# Shaping a nanobody against a Robiginitalea adhesin domain-containing protein

The target is an adhesin domain-containing protein from Robiginitalea: MILLGGAGMPGALAQKRVVKTLLEPEIRDIAIDGSQCFAISLETARTDRVTVEASMEGEYQSEVVVQTENAGSTLMIRTGFTPGFDYPNDKLGAHKVLSVRLRVVLPEGQRVRLSAGRCQVEASGSYELLDVHIESGGCRMDHRATTTRVQTFSAPITARIEEGDVSAESRHGKVRVDPIPGGDPSYELKSHLGDIRVHAGR

The starting binder is a nanobody: EVQLVESGGGLVQAGGSLRLSCAASGSISRVLGMRWYRQAPGKQRELVASITSFGTTYYVDSVKGRFTISRDNAENTLYLQMNSLKPEDTAVYYCWDRYLGSIIKDYWGQGTQVTVSS

Modelled complex:
């Protein structure tokens, strides 16, 4: 893990944190805790390393860090704070809400599980499993995977799918799925309130 | 389609050496690299060593310093040089490769037996 501390506070433009780590072959799953994130982009590349970039909107007095750790065969990715960090109050005494943008670049073909709250998620690249659970915001899925699972409460799900077995259900939202050629990939898209839109691939 | 064929196994006394080969034919590994696994009787198959397309190697602790993974750039052939063999290295050794297509698909060889006598 590489901790990038700023010297002073050169505005929001200097708050990007970058961690790059080798993905060991014994890791079978990558878990991303996006609970403090308003935006997450996932992508894959021809690499043997995981890159996590975190930046913040606004200029809050926080020491946000990216943490990666192995828990058995799972690589855990989350945000946290420098030890000893105290939350500042603003001039009105209100506690400021921290909001993180996360960009994750992974080796191709991984099993990935992402959980977040109010977040815009975008995914591209190639995975063995992509399992996304968010409450609100949105999901834009433009990836390939053997298995895809997306579950939201109110976030709409938009997906571009080239082939596969697609199951899309929303309890109260509209569901529109273009004709998709059959194939081995499996997609399960579920929402309670969100609309689901699936477009055919190129 | 990918075919993986291991060779080079056999019976060897403790302290001895063997060199395993894995020849890949057909469509081959793209980005994930290749690996050696082994399975002793009654045990789960375990990773032994891996080499990525970028040359990065990995070894499980029990074989570090004794085993060397390598590949031939010209021939799509993976090697495992096994030195200072111990009875606990006795296993069927498997070559593994992963294909990146519309889905992720693993390819295994049929295995080669390594037996280390004390």
């Amino acid at each position: 893990m590489i901790l990038l501390g700023g010297a002073g506070m050169p505005g929001a433009l200097a708050q990007k944190r970058v961690v790059k780590t080798l993905l060991e072959p014994e890791i079978r799953d990558i878990a991303i805790d996006g609970s403090q994130c308003f935006a997450i982009s996932l992508e894959t590349a021809r690499t043997d390393r995981v890159t996590v970039e975190a930046s913040m909107e606004g200029e809050y007095q926080s020491e946000v860090v990216v943490q990666t750790e192995n828990a058995g065969s799972t690589l855990m990715i989350r945000t946290g704070f420098t030890p000893g960090f105290d939350y500042p109050n603003d001039k009105l005494g209100a506690h400021k809400v921290l909001s993180v943008r996360l960009r994750v670049v992974l080796p191709e073909g991984q099993r990935v599980r992402l959980s977040a709250g109010r977040c815009q998620v975008e995914a591209s690249g190639s995975y063995e499993l992509l399992d996304v659970h968010i409450e609100s915001g949105g999901c834009r899925m433009d990836h390939r995977a053997t298995t895809t699972r997306v579950q939201t409460f109110s976030a709409p799900i938009t997906a571009r799918i080239e082939e596969g077995d697609v199951s899309a259900e929303s309890r109260h939202g509209k569901v529109r799925v273009d004709p998709i050629p059959g194939g081995d990939p499996s997609y399960e898209l579920k929402s309670h309130l969100g609309d689901i839109r699936v477009h055919a691939g190129r | 389609e990918v075919q993986l064929v291991e060779s080079g196994g056999g019976l060897v006394q403790a302290g001895g050496s063997l060199r395993l080969s894995c020849a890949a034919s057909g469509s081959i590994s793209r980005v994930l690299g290749m690996r050696w696994y082994r399975q002793a009787p009654g045990k789960q198959r375990e990773l032994v060593a891996s080499i990525t397309s970028f040359g990065t190697t990995y070894y499980v602790d029990s074989v570090k310093g004794r085993f060397t993974i390598s590949r031939d750039n010209a021939e799509n052939t993976l090697y495992l040089q096994m030195n200072s063999l111990k009875p606990e290295d006795t296993a069927v050794y498997y070559c593994w490769d992963r294909y990146l297509g519309s889905i992720i698909k693993d390819y295994w060889g049929q295995g080669t037996q390594v037996t280390v006598s004390s």

The site is mostly loops and rich in acidic residues. The binder's CDR2 lies over target Pro25, Glu26 and Arg46 to Asp48, while CDR1 reaches target Pro25 and Glu108. CDR3 runs from target Glu108 past Glu128 and Thr146 to Pro185.

All structures and effects on binding here are computed, not measured. Residues are numbered sequentially along each chain, without an antibody scheme. Each mutant is made from, and compared with, the best design so far, called the parent.

## The loops around target Pro25 and Glu108

What does p.Gly33Met/p.Leu100Val do, adding a side chain in CDR1 and shortening one in CDR3? It is predicted to be beneficial, and both swaps carry forward. Binder Gly33 has no steady contact, whereas Met33 rests against target Pro25, a plausible nonpolar match. Binder Val100 gives up leucine's contact with target Glu108 and only grazes target Ser126.

Binder Arg30 gains a salt bridge to target Glu108. Binder Thr52 and Thr56 replace Arg35 and Leu47 against the target proline, and Thr52 loses its hydrogen bond to target Asp48. Neither swap can take the credit alone.

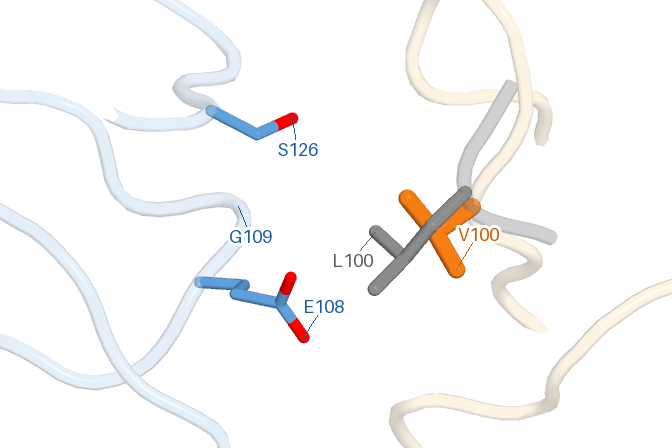
The p.Leu100Val swap near target Glu108, Gly109 and Ser126, with the old side chain gray, the new one orange and target residues blue. Throughout, dashed lines are the polar contacts of just the one model drawn; the text counts only contacts that most of the models share.

How does p.Thr56Ile/p.Thr57Arg/p.Val100Pro, spanning CDR2 and CDR3, fare? It ranks far lower than the parent, with no reliable binding pose. In the parent, binder Thr56 touches target Leu22 and Pro25 and hydrogen-bonds to target Asp48, which isoleucine's side chain cannot do. The other two positions make only slight contact, but a bulky arginine or a backbone-restricting proline could also disturb the loops.

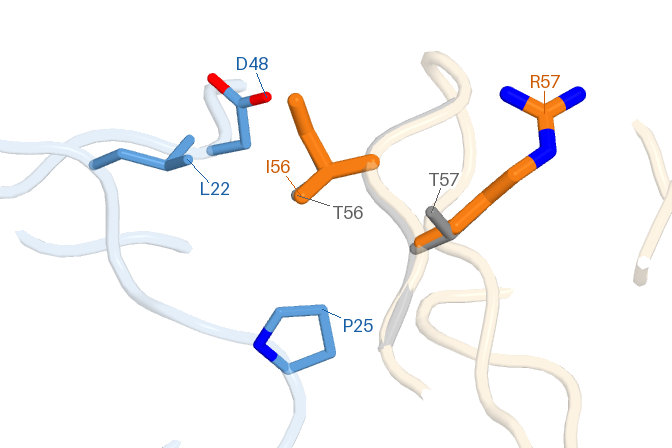
The p.Thr56Ile/p.Thr57Arg swaps laid onto the parent's pose, near target Leu22, Pro25 and Asp48.

And p.Ser50Arg/p.Ile104Leu, in the same two loops? This mutant is a far poorer predicted binder and cannot be placed with confidence. Binder Ser50 just brushes target Pro25, where arginine may lack room. Binder Ile104 fits against target Gly109 and Glu128 while its backbone hydrogen-bonds to target Thr146, and leucine's different branching might upset that fit.

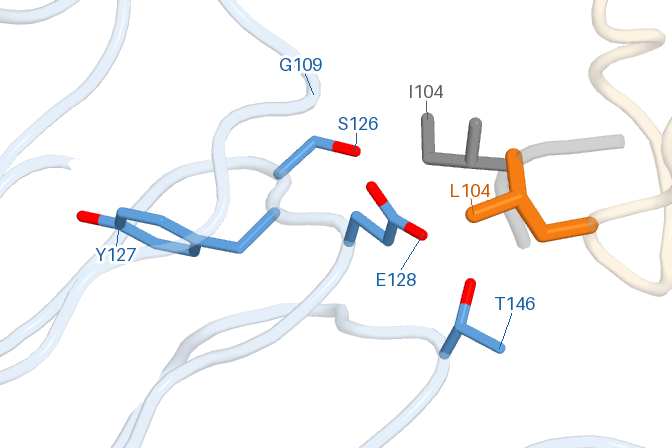
The p.Ile104Leu swap on the parent's pose, among target Gly109, Glu128 and Thr146.

## CDR3 from target Glu128 to Pro185

What follows from p.Arg98Lys/p.Ile103Leu, both in CDR3? The pair is predicted to be strongly deleterious, leaving the pose uncertain. In the parent, binder Arg98 forms a salt bridge with target Glu128, and binder Ile103 lies against target Thr146, Asp184 and Pro185. Charge and nonpolar character are preserved, so reach or shape may matter, though the two swaps cannot be separated here.

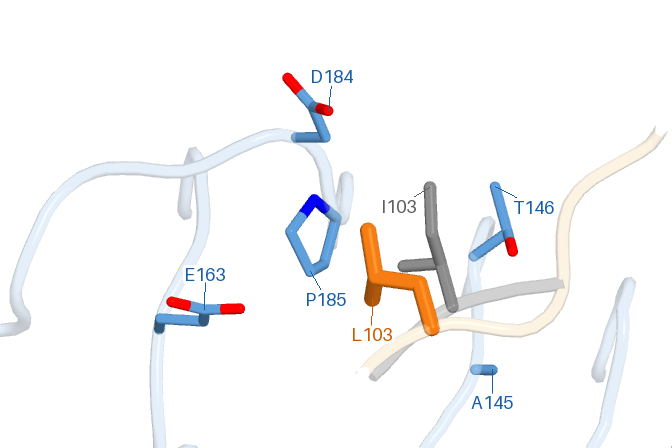
The p.Ile103Leu swap beside target Thr146, Asp184 and Pro185.

Where does p.Arg35Met/p.Ile103Phe, in CDR1 and CDR3, rank? Far lower, and no dependable pose emerges. Binder Arg35 only skims target Pro25 in the parent, but methionine removes a positive charge near an acidic surface. Phenylalanine may also be too large for the spot that binder Ile103 fills by target Thr146 and Pro185.

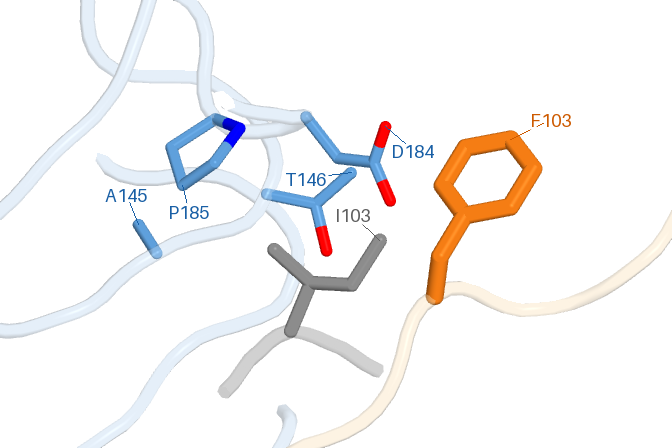
The p.Ile103Phe swap overlaid on the parent's pose, with target Ala145, Thr146, Asp184 and Pro185.

What does p.Arg98Val do by itself in CDR3? It makes a far poorer predicted binder, without a trustworthy pose. Valine is short and uncharged, so it cannot replace the salt bridge from binder Arg98 to target Glu128. Because this swap stands alone, it suggests that a long, positive side chain matters here.

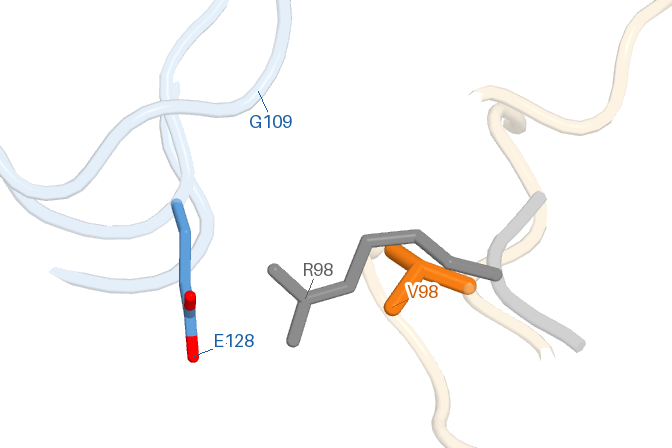
The p.Arg98Val swap set on the parent's pose, facing target Gly109 and Glu128.

How about p.Ser102Gly, further along CDR3? It is predicted to be strongly deleterious, and the binder's placement becomes uncertain. Binder Ser102 hardly reaches target Glu163 in the parent, so contacts do not explain the drop. Glycine may make the loop too flexible to hold its neighbouring isoleucines in place.

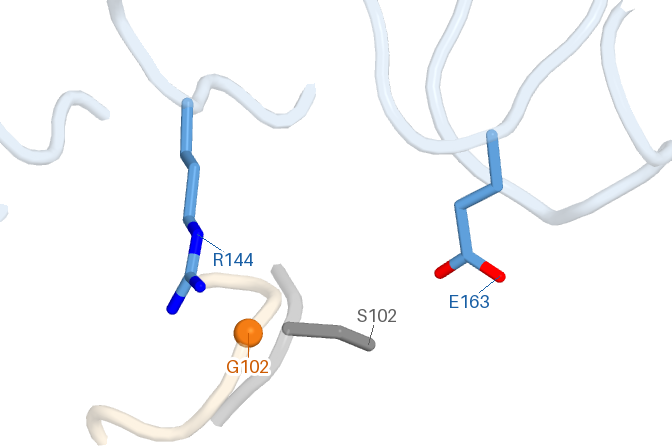
The p.Ser102Gly swap near target Arg144 and Glu163.

## The aromatic residues of CDR2

What happens when p.Tyr58Leu trades a ring for a branched chain? The mutant ranks lower, so the parent stays. Binder Leu58 still meets target Pro25 and Glu26, as the tyrosine does, but binder Thr56 loses its contact with target Leu22. The broader ring may seat this stretch of CDR2 better.

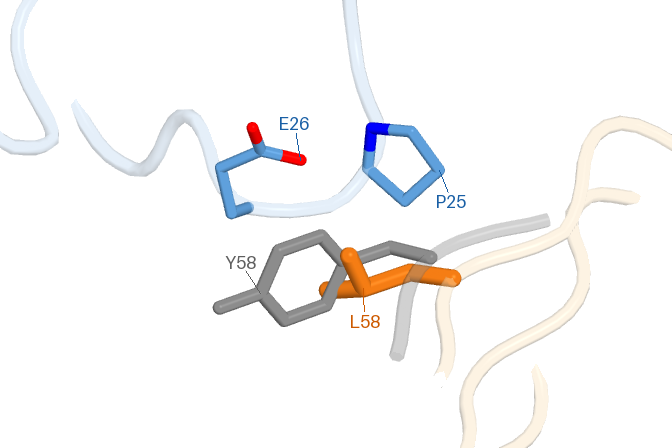
The p.Tyr58Leu swap beside target Pro25 and Glu26.

What happens when p.Phe54Tyr adds a hydroxyl to a ring? The result is a better predicted binder, which becomes the parent. Binder Tyr54 covers target Arg46, Thr47 and Asp48 just as phenylalanine does. The changes lie elsewhere: binder Thr52 leaves target Pro25 to touch and hydrogen-bond with target Asp48, and binder Ser102 gains a hydrogen bond to target Glu163. A more polar ring may suit this charged loop, although the hydroxyl shows no bond of its own to the target.

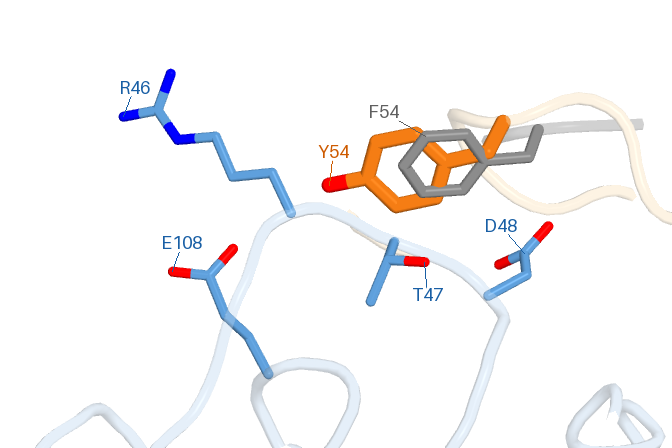
The p.Phe54Tyr swap with target Arg46, Thr47, Asp48 and Glu108.

## The patches around target Glu128 and Pro25

How does CDR3 respond to p.Arg98Lys/p.Val100Ile/p.Asp106Asn? The trio is predicted to be beneficial, and all three swaps join the parent. Binder Lys98 keeps the salt bridge to target Glu128 and adds a hydrogen bond to the backbone of target Gly109. Binder Ile100 leans on target Glu108, where valine only grazes target Ser126. Binder Asn106 hydrogen-bonds to target Glu128, replacing an aspartate that has no steady contact and may be repelled by it.

Elsewhere, binder Arg35 and Tyr54 gain hydrogen bonds to the backbones of target Pro25 and Thr47, respectively. Binder Thr52 regains target Pro25, while binder Ser102 loses its bond to target Glu163. No single swap earns the credit, but lysine evidently can serve at binder position 98, which casts suspicion on its earlier companion, p.Ile103Leu.

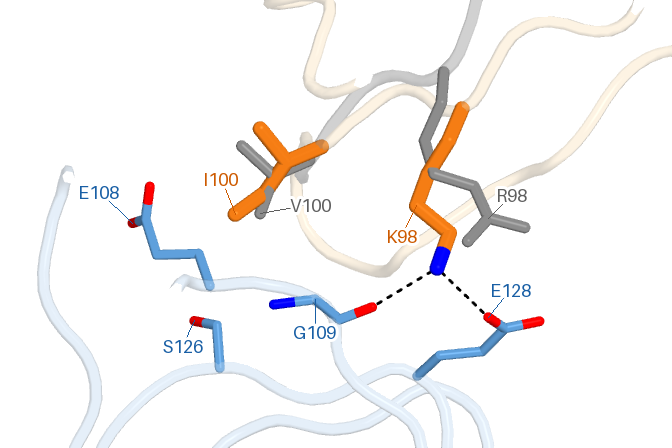
The p.Arg98Lys/p.Val100Ile swaps near target Glu108, Gly109, Ser126 and Glu128.

What comes of p.Tyr58Phe/p.Ile104Lys, in CDR2 and CDR3? It ranks far lower and yields no convincing pose. Binder position 58 keeps a ring for target Pro25 and Glu26 but loses its hydroxyl. Lysine could in principle pair with target Glu128, yet it may not reproduce the compact fit of binder Ile104 against that residue and target Gly109. Either change could be responsible.

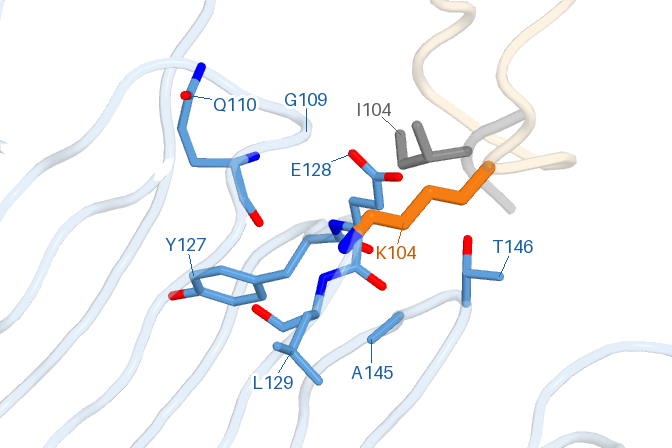
The p.Ile104Lys swap placed on the parent's pose, amid target Gly109, Tyr127, Glu128 and Thr146.

How does p.Thr56Tyr/p.Lys98Thr, again in CDR2 and CDR3, compare with the parent? It is a far poorer predicted binder, with an unresolved pose. Tyrosine may crowd the space binder Thr56 occupies among target Leu22, Pro25 and Asp48. Threonine at binder position 98, like valine before it, cannot form the salt bridge to target Glu128.

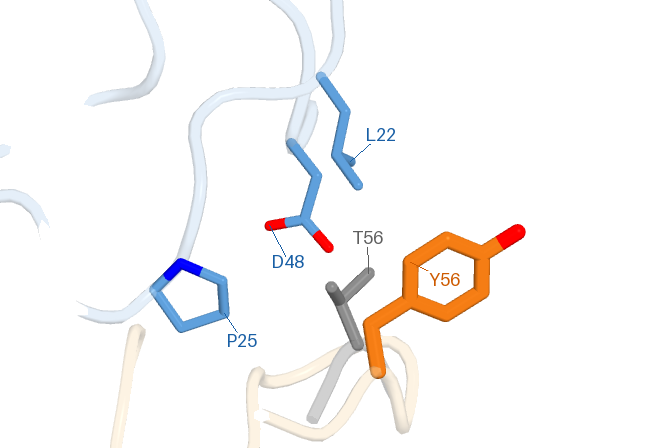
The p.Thr56Tyr swap laid onto the parent's pose, by target Leu22, Pro25 and Asp48.

## CDR1 and its neighbouring loops

What is the effect of p.Leu32Thr/p.Thr57Tyr, in CDR1 and CDR2? The pair is predicted to be strongly deleterious. Binder Leu32 rests on target Glu108, whereas the smaller Thr32 has no steady contact. Binder Tyr57 merely brushes target Pro25, as threonine does, and binder Tyr54 loses its hydrogen bond to the backbone of target Thr47. These losses plausibly contribute, though neither swap is tested alone.

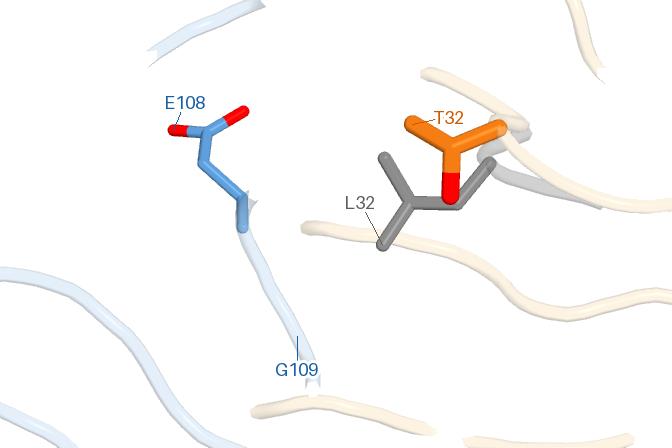
The p.Leu32Thr swap near target Glu108 and Gly109.

Where does p.Arg30Lys/p.Leu32Ile/p.Ile104Leu, across CDR1 and CDR3, land? It ranks far lower, with no secure placement on the target. In the parent, binder Arg30 lies against target Arg46 despite their like charges and forms a salt bridge with target Glu108, which binder Leu32 also touches. Binder Ile104 sits on target Gly109 and Glu128. Each swap keeps its chemical class, which points to shape. Both mutants carrying p.Ile104Leu fare badly, but neither isolates it.

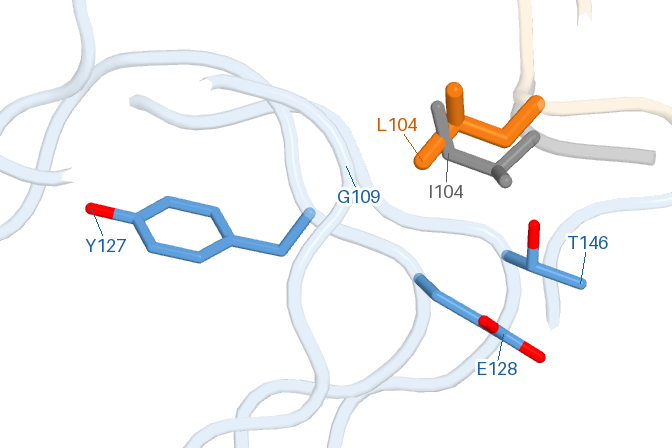
The p.Ile104Leu swap with target Gly109, Tyr127, Glu128 and Thr146.

What about p.Arg35His/p.Thr56Ile/p.Asn106Ser, one swap in each CDR? This mutant is a far poorer predicted binder and lacks a reliable pose. All three parent residues make hydrogen bonds: binder Arg35 to the backbone of target Pro25, binder Thr56 to target Asp48, and binder Asn106 to target Glu128. Histidine and serine may fall short of those partners, and isoleucine has no hydroxyl to offer.

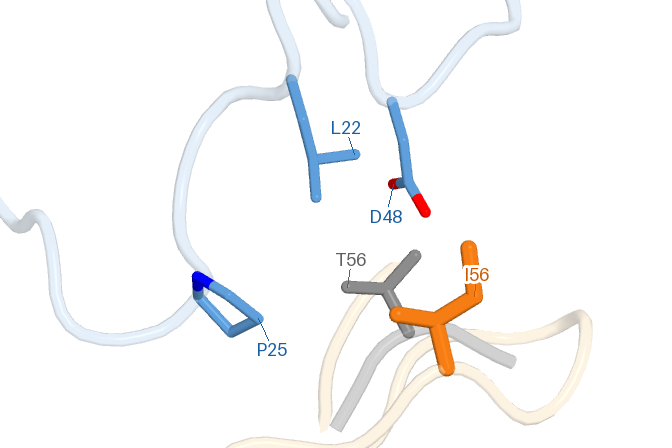
The p.Thr56Ile swap overlaid on the parent's pose, with target Leu22, Pro25 and Asp48.

## The whole interface

The best design carries p.Gly33Met/p.Phe54Tyr/p.Arg98Lys/p.Leu100Ile/p.Asp106Asn. It ranks far higher than the start, and its interface is predicted with confidence.

Its sequence is: EVQLVESGGGLVQAGGSLRLSCAASGSISRVLMMRWYRQAPGKQRELVASITSYGTTYYVDSVKGRFTISRDNAENTLYLQMNSLKPEDTAVYYCWDKYIGSIIKNYWGQGTQVTVSS

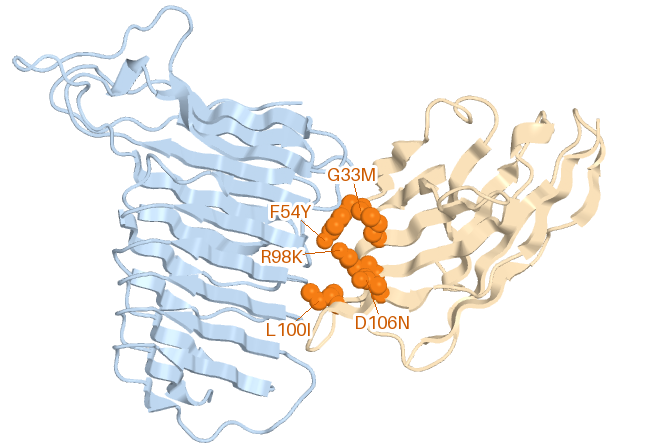
The final complex, with the target pale blue, the binder pale orange and side chains that differ from the start as orange spheres.

The predictions favor a binder that meets this target's acids with positive charges and hydrogen-bond donors. Binder Arg30 pairs with target Glu108, binder Lys98 and Asn106 with target Glu128, binder Lys105 with target Asp184, and binder Thr52 and Thr56 with target Asp48. The case for a long, positive side chain is clearest at binder position 98.

They also favor close packing, with tyrosine at binder position 54 over target Arg46 to Asp48 and at binder position 58 over target Pro25 and Glu26. Nonpolar binder Leu32, Met33, Ile100, Ile103 and Ile104 complete the surface, though their support comes only from combined swaps.

The predictions argue against a short, uncharged residue at binder position 98, glycine at 102 and leucine at 58. More tentatively, they discourage enlarging binder Thr56 or reshaping binder Leu32, Ile103 and Ile104, even with close chemical relatives.